A binder at this site has to cover exposed hydrophobic side chains while accommodating the charged ones around them. The target is a helix-turn-helix protein from Paenibacillus, and the binder is a nanobody. All structures and binding effects here are model predictions, so experiments may disagree.

Target sequence: MTKDKNSTTTIDQDHPALLSAPIVLGRYLRKIREDKGYSYRQASDVTDISHSYIKNVENGIDPRSQKEIIIQTDKLQKFARGYEIPYETLLEKAGIVKKAQPEISDEERNVIFISRLEQLIEENSISILKLAKKTEISMEQITEILEGTAKASIEDIYSLAAALKVTPDYLAGYAADKKGFHPDTPELNELLSFINGAGVQLYGKPLSKEDKGKIIAAVKVIFSDASQRQMEEK

Starting nanobody: QVQLVESGGGLVQPGGSLRLSCVDSRSILSGFVNNWYRQAPGKERELVAALRKRGRANYADSVKGRFTISRDNAKNTVYLQMRDLKPEDTAVYYCNLLNVDSGVVSPWGQGTQVTVSS

Computed backbone of the complex, before any changes:
Amino acid sequence: MTKDKNSTTTIDQDHPALLSAPIVLGRYLRKIREDKGYSYRQASDVTDISHSYIKNVENGIDPRSQKEIIIQTDKLQKFARGYEIPYETLLEKAGIVKKAQPEISDEERNVIFISRLEQLIEENSISILKLAKKTEISMEQITEILEGTAKASIEDIYSLAAALKVTPDYLAGYAADKKGFHPDTPELNELLSFINGAGVQLYGKPLSKEDKGKIIAAVKVIFSDASQRQMEEK
Amino acid sequence: QVQLVESGGGLVQPGGSLRLSCVDSRSILSGFVNNWYRQAPGKERELVAALRKRGRANYADSVKGRFTISRDNAKNTVYLQMRDLKPEDTAVYYCNLLNVDSGVVSPWGQGTQVTVSS
């Protein structure tokens, strides 16, 4: 469908609730570029990002591989500087950090979890029996989770996420991107707990909640990028 | 733009029934989780029922067995059939769509008032 607007009750395909995270990010960046009047070449000049990469990011999919574009945070920083927009906004659109929105209730998060689990099972073409074997979760437990009659334990979520090749943050409904948030490592969790502790100071002054939040977000960004580089090198 | 219109609320006696409707002018309901919420005066908005894309439903414990969510794709409508209504079901009821991939919900409408009073 080539029409962008229809006044007669047709679909608004541009609403963020109706789009995947890579598409949401890409359309946001396209809107900014077009509002500033930049061609792809002009956008390349101000961001120091190749014009072909900018085009692919705006579309959300790599045209050669037909896979979703997972943008690295160094590119997000370049977009933020070149387009003069808040870096934190791009981190939110990319699903790397959680937006301070009306918080998702536990019930909503559980619906997201079950829905993502169902979708990933279908996408991976995996039977419940095979998933049970890979995760060491009984077929009965997986079925009850899918029916909404049992809640998954944290261990279940981690095992299911690993078997379905997504982060537990995504599967559990905290991250919008399948690879979003930090890797699950004890070292990262200890670092985040240390930063969040009351005794952390900068130049002899205790860090504010806002500053702690910024540092924690930055650490998550670094770990997300490092994790993605490791996965790409395999 | 997404426009979901809630209707079907009203005043009903305890034990009564109502069927709420949520009409989607865009014919996109089947691509998303279809949710019903309620918000009683002075309380937080709570999820009441969710109809997942594959047709299965989740319910809040307080309404299990009394409420049923369903969808009619030909009419672009999601229903909440409420039975055995109780005074504590008094609230404004809202519907929305949930994008599972992004975790984002559609904008809130005005809702429809349900009042259960003897």

Numbering is sequential along each chain, rather than following an antibody scheme. The nanobody's CDR2 and CDR3 loops meet a target helix presenting Val111 and Ile112 among Glu108, Arg116 and Glu118, while CDR1 and CDR3 also reach target Ala17 and Leu18. Each variant changes the baseline, the best design so far.

## Val104Pro

Val104Pro, in CDR3, leaves predicted binding unchanged. Valine rests against target Ala17, whereas proline, in a shifted pose, only grazes target Ile104 and Glu108. Binder Phe32 leaves target Leu18, and binder Asp101 trades its backbone hydrogen bond to target Arg116 for a salt bridge. These effects may offset each other, and valine stays.

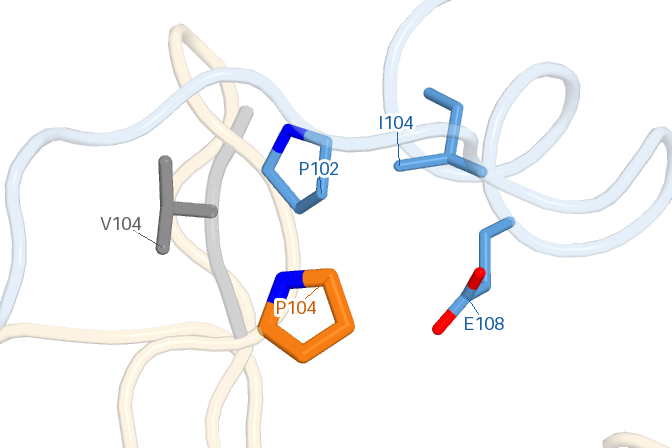
Val104Pro near target Pro102, Ile104 and Glu108, with the old binder laid onto the new pose (old side chain gray, new orange, target residues blue). Throughout, dashed lines are the polar contacts of just the one model drawn; the discussion ignores those that don't recur across predictions.

## Leu98Met

With Leu98Met, also in CDR3, predicted affinity is about the same. Methionine preserves leucine's packing on target Ile112 and reaches Glu108, while binder Ser106 meets target Leu18. A flexible hydrophobic residue of similar size seems an adequate substitute, but the baseline keeps leucine.

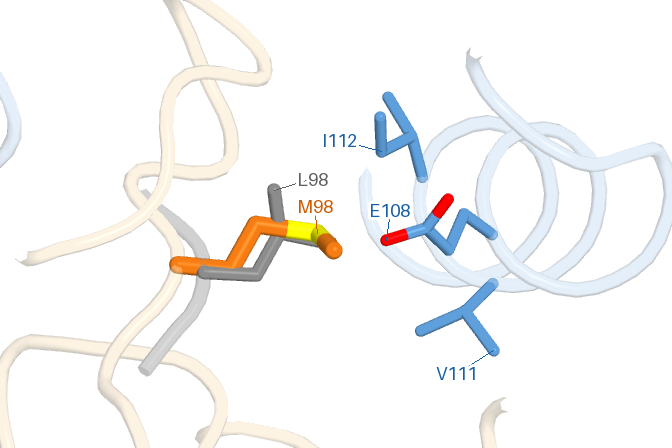
Leu98Met with target Glu108, Val111 and Ile112.

## Val33Pro

Val33Pro, in CDR1, is disfavored by the calculation. Valine makes only light contact with target Val111 and Ser115, yet the proline variant has no reliable pose. Proline restricts the backbone and removes its amide hydrogen, so it may distort the loop. Valine is retained.

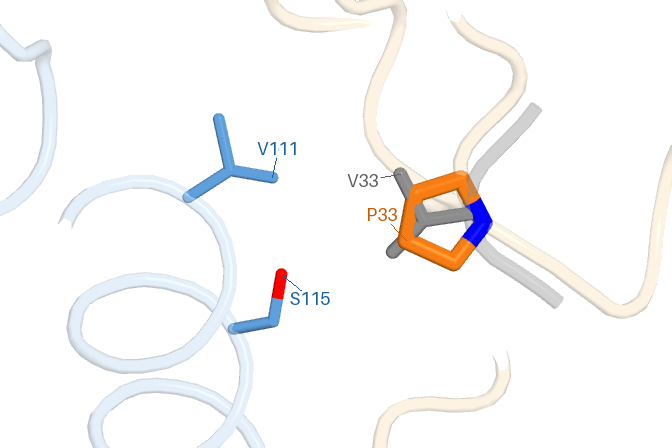
Val33Pro with target Val111 and Ser115.

## Leu98Lys

The modelled interaction gets much weaker with Leu98Lys, which is discarded. Leucine lies against target Ile112, but with lysine the complex cannot be placed confidently. Since methionine is tolerated, the likely cost is burying a charge against a hydrophobic surface.

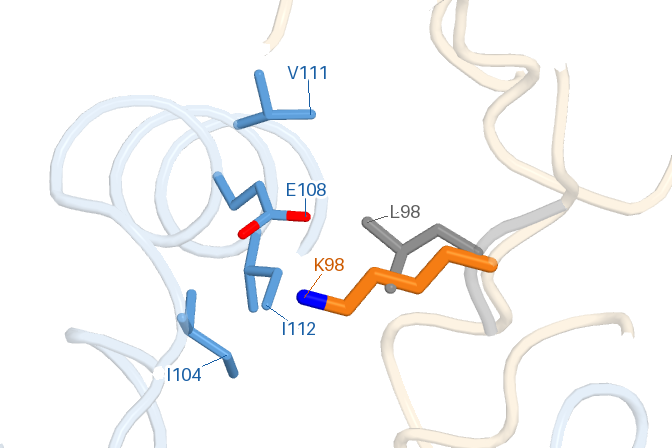
Leu98Lys laid onto the earlier design's pose, with target Ile104, Glu108, Val111 and Ile112.

## Arg54Ser

Predicted affinity is higher with Arg54Ser, in CDR2, and this variant becomes the baseline. Arginine packs on target Glu118 and forms a salt bridge with Glu122. Serine instead hydrogen-bonds to Glu118, and as the pose shifts, binder Arg52 adds packing on that glutamate. The smaller residue may let the loop settle, outweighing the lost ion pair.

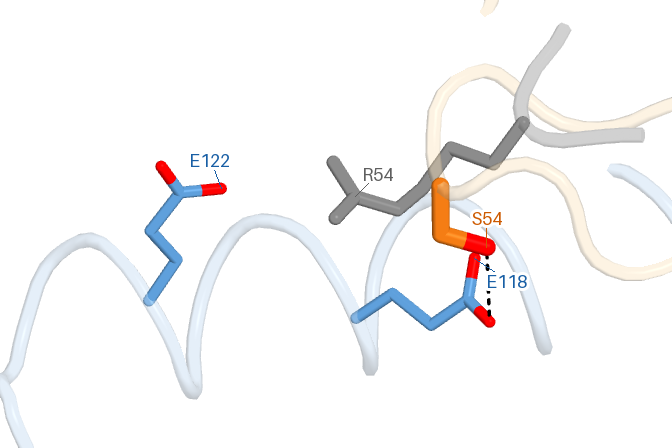
Arg54Ser with target Glu118 and Glu122.

## Val100Leu

Val100Leu, in CDR3, is predicted to bind worse and is dropped. Leucine keeps valine's packing on target Ser115 and Arg116 and its backbone hydrogen bond to Arg116. It also reaches target Ile112, and binder Arg56 gains a salt bridge with target Glu118. These additions do not explain the decline, though the shifted pose may reflect crowding.

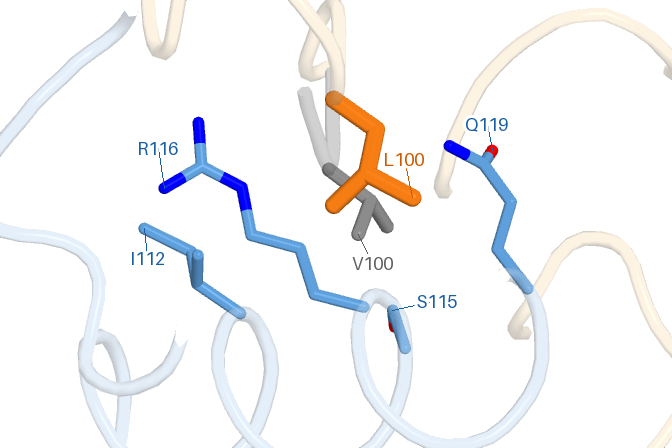
Val100Leu with target Ile112, Ser115, Arg116 and Gln119.

## Val100Glu

Predicted binding is reduced by Val100Glu, so valine remains. Glutamate keeps the backbone hydrogen bond but replaces valine's packing with contact on target Ile112 and a hydrogen bond to Ser115. Binder Arg56 again pairs with target Glu118, while binder Arg52 loses its packing there. Together with the leucine result, this suggests a space suited to a compact side chain.

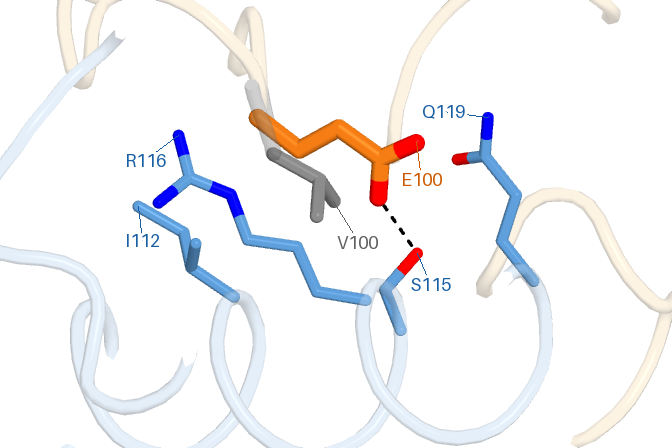
Val100Glu with target Ile112, Ser115, Arg116 and Gln119.

## Lys53Val

Lys53Val, in CDR2, makes no appreciable difference to predicted affinity. Lysine just brushes target Gln119, and valine has no consistent partner in the altered pose. The position appears peripheral, and the baseline stands.

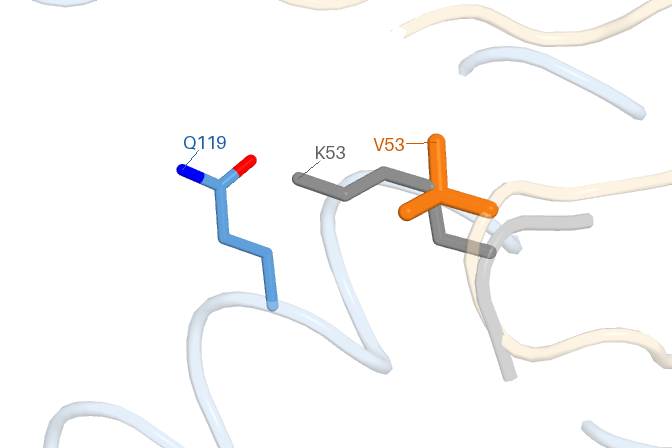
Lys53Val with target Gln119.

## Leu98Phe

The calculation disfavors Leu98Phe, and leucine is kept. Phenylalanine still packs on target Ile112, but the pose moves. Hydrophobicity alone seems insufficient here, as a rigid ring may fit poorly where leucine and methionine can adapt.

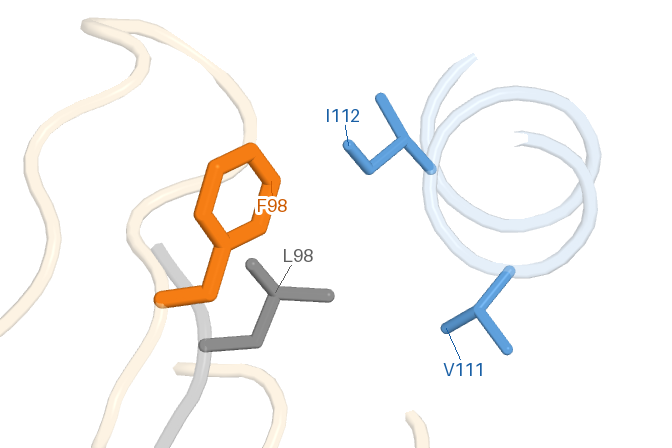
Leu98Phe with target Val111 and Ile112.

## Pro107Leu

With Pro107Leu, in CDR3, predicted affinity is lower, and the change is set aside. Proline lies against target His15, whereas leucine finds no lasting contact. Binder Val2 meets His15 in the shifted pose, apparently without compensating. Proline may supply both packing and a useful backbone constraint.

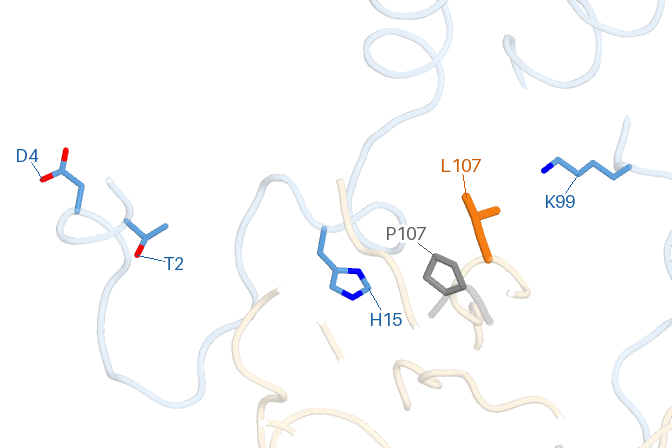
Pro107Leu with target Thr2, Asp4, His15 and Lys99.

## Phe32Lys

The modelled interaction gets stronger with Phe32Lys, in CDR1, giving a new baseline. Both residues pack on target Leu18, lysine presumably through its hydrocarbon stem. The new contacts arise in the framework as the pose shifts. Binder Gln3 meets target Thr8, and binder Leu4 packs on target Ile11 and forms a backbone-to-backbone hydrogen bond with Thr9. The benefit may therefore come indirectly, through strand pairing.

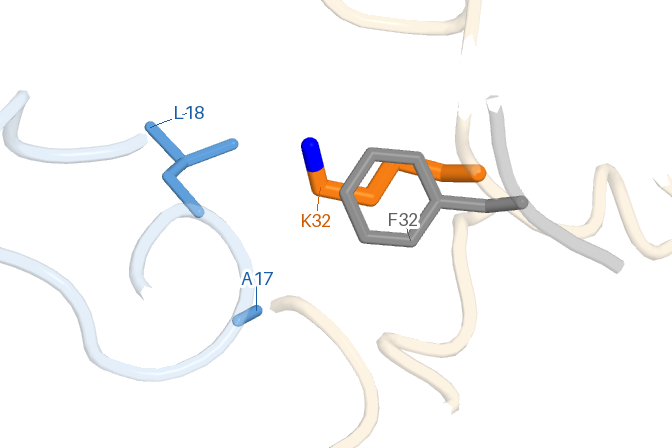
Phe32Lys with target Ala17 and Leu18.

## Asp101Gln

Predicted binding is unchanged by Asp101Gln, in CDR3. Both residues pack on target Ser20 and hydrogen-bond through their backbone to Arg116. Glutamine removes a negative charge near target Glu68 and hydrogen-bonds to the backbone of target Ala176, but binder Asn99 loses its bond to the backbone of target Pro16. The effects may cancel, and aspartate stays.

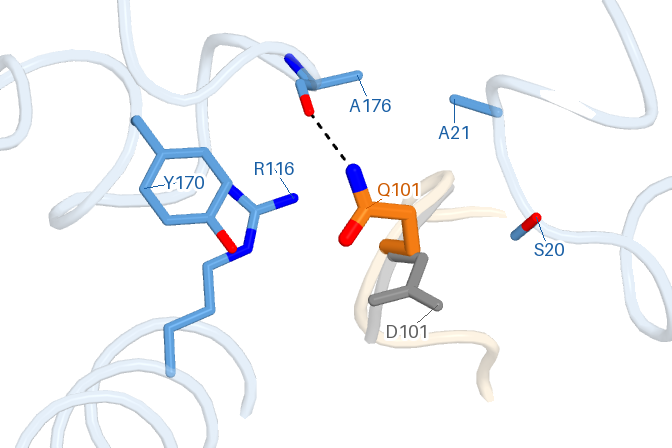
Asp101Gln with target Ser20, Ala21, Arg116, Tyr170 and Ala176.

## Gly103Met

Gly103Met, in CDR3, is predicted to bind better and is carried forward. Glycine scarcely reaches target Ile104 and Ile112. Methionine packs against Ile112, Arg116 and the target loop from Gly173 to Ala176, including Tyr174. Binder Arg52 also gains contact with target Val111. Filling this space with a flexible nonpolar chain plausibly outweighs the loss of binder Asn99's bond to target Pro16.

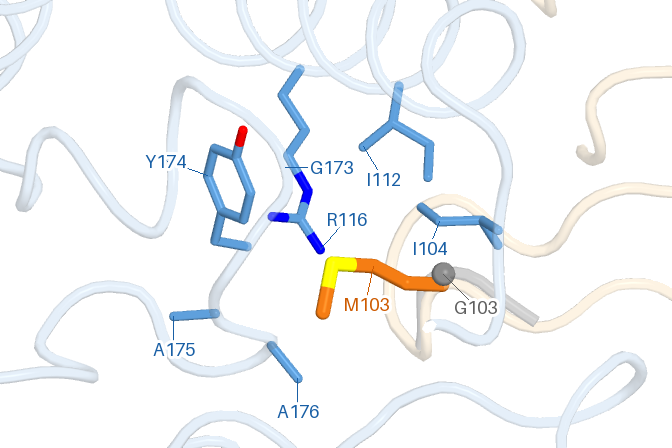
Gly103Met with target Ile104, Ile112, Arg116 and Gly173 to Ala176.

## Asn99Glu

Asn99Glu, in CDR3, lowers predicted affinity and is not kept. Asparagine packs on target Ala17 and hydrogen-bonds to the backbone of Ala17 and Leu19. Glutamate, longer and unable to donate side-chain hydrogen bonds, holds no steady contact. The pose shifts and binder Asp101 bonds to target Tyr170, but binder Gln1, Val2 and Gln3 lose contacts with the target strand.

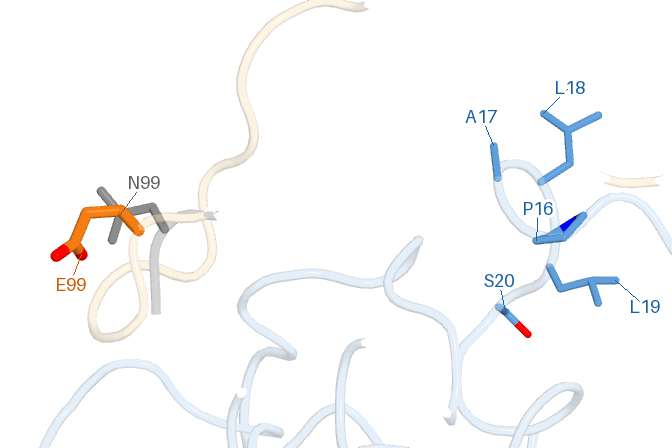
Asn99Glu with target Pro16, Ala17, Leu18, Leu19 and Ser20.

## Final design and site preferences

The best design combines Arg54Ser, Phe32Lys and Gly103Met. It is predicted to bind far better than the start, with a confidently modelled interface.

Final nanobody: QVQLVESGGGLVQPGGSLRLSCVDSRSILSGKVNNWYRQAPGKERELVAALRKSGRANYADSVKGRFTISRDNAKNTVYLQMRDLKPEDTAVYYCNLLNVDSMVVSPWGQGTQVTVSS

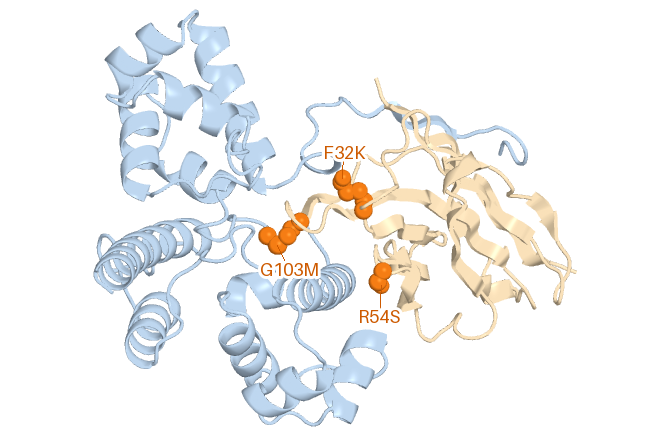
The final complex, with the target pale blue, the binder pale orange and the side chains that differ from the start as orange spheres.

Along the target helix, the predictions favor nonpolar binder residues of suitable size: leucine or methionine at 98, compact valine at 100, and methionine at 103 to reach the adjoining loop. Beside target Glu118 they favor small, polar serine at 54. Binder Arg52 and Arg56 form salt bridges with that glutamate, though neither is varied.

Near the target's N terminus, the predictions favor binder Asn99 for backbone hydrogen bonding, Pro107 against target His15, and Lys32 against target Leu18, with the nanobody framework paired along target Ser7 to Ile11. Binder positions 53, 101 and 104 tolerate the replacements tried.

The calculations argue most strongly against lysine at binder position 98. They also disfavor an aromatic ring there, longer side chains at 100, glutamate at 99, leucine at 107 and proline at 33.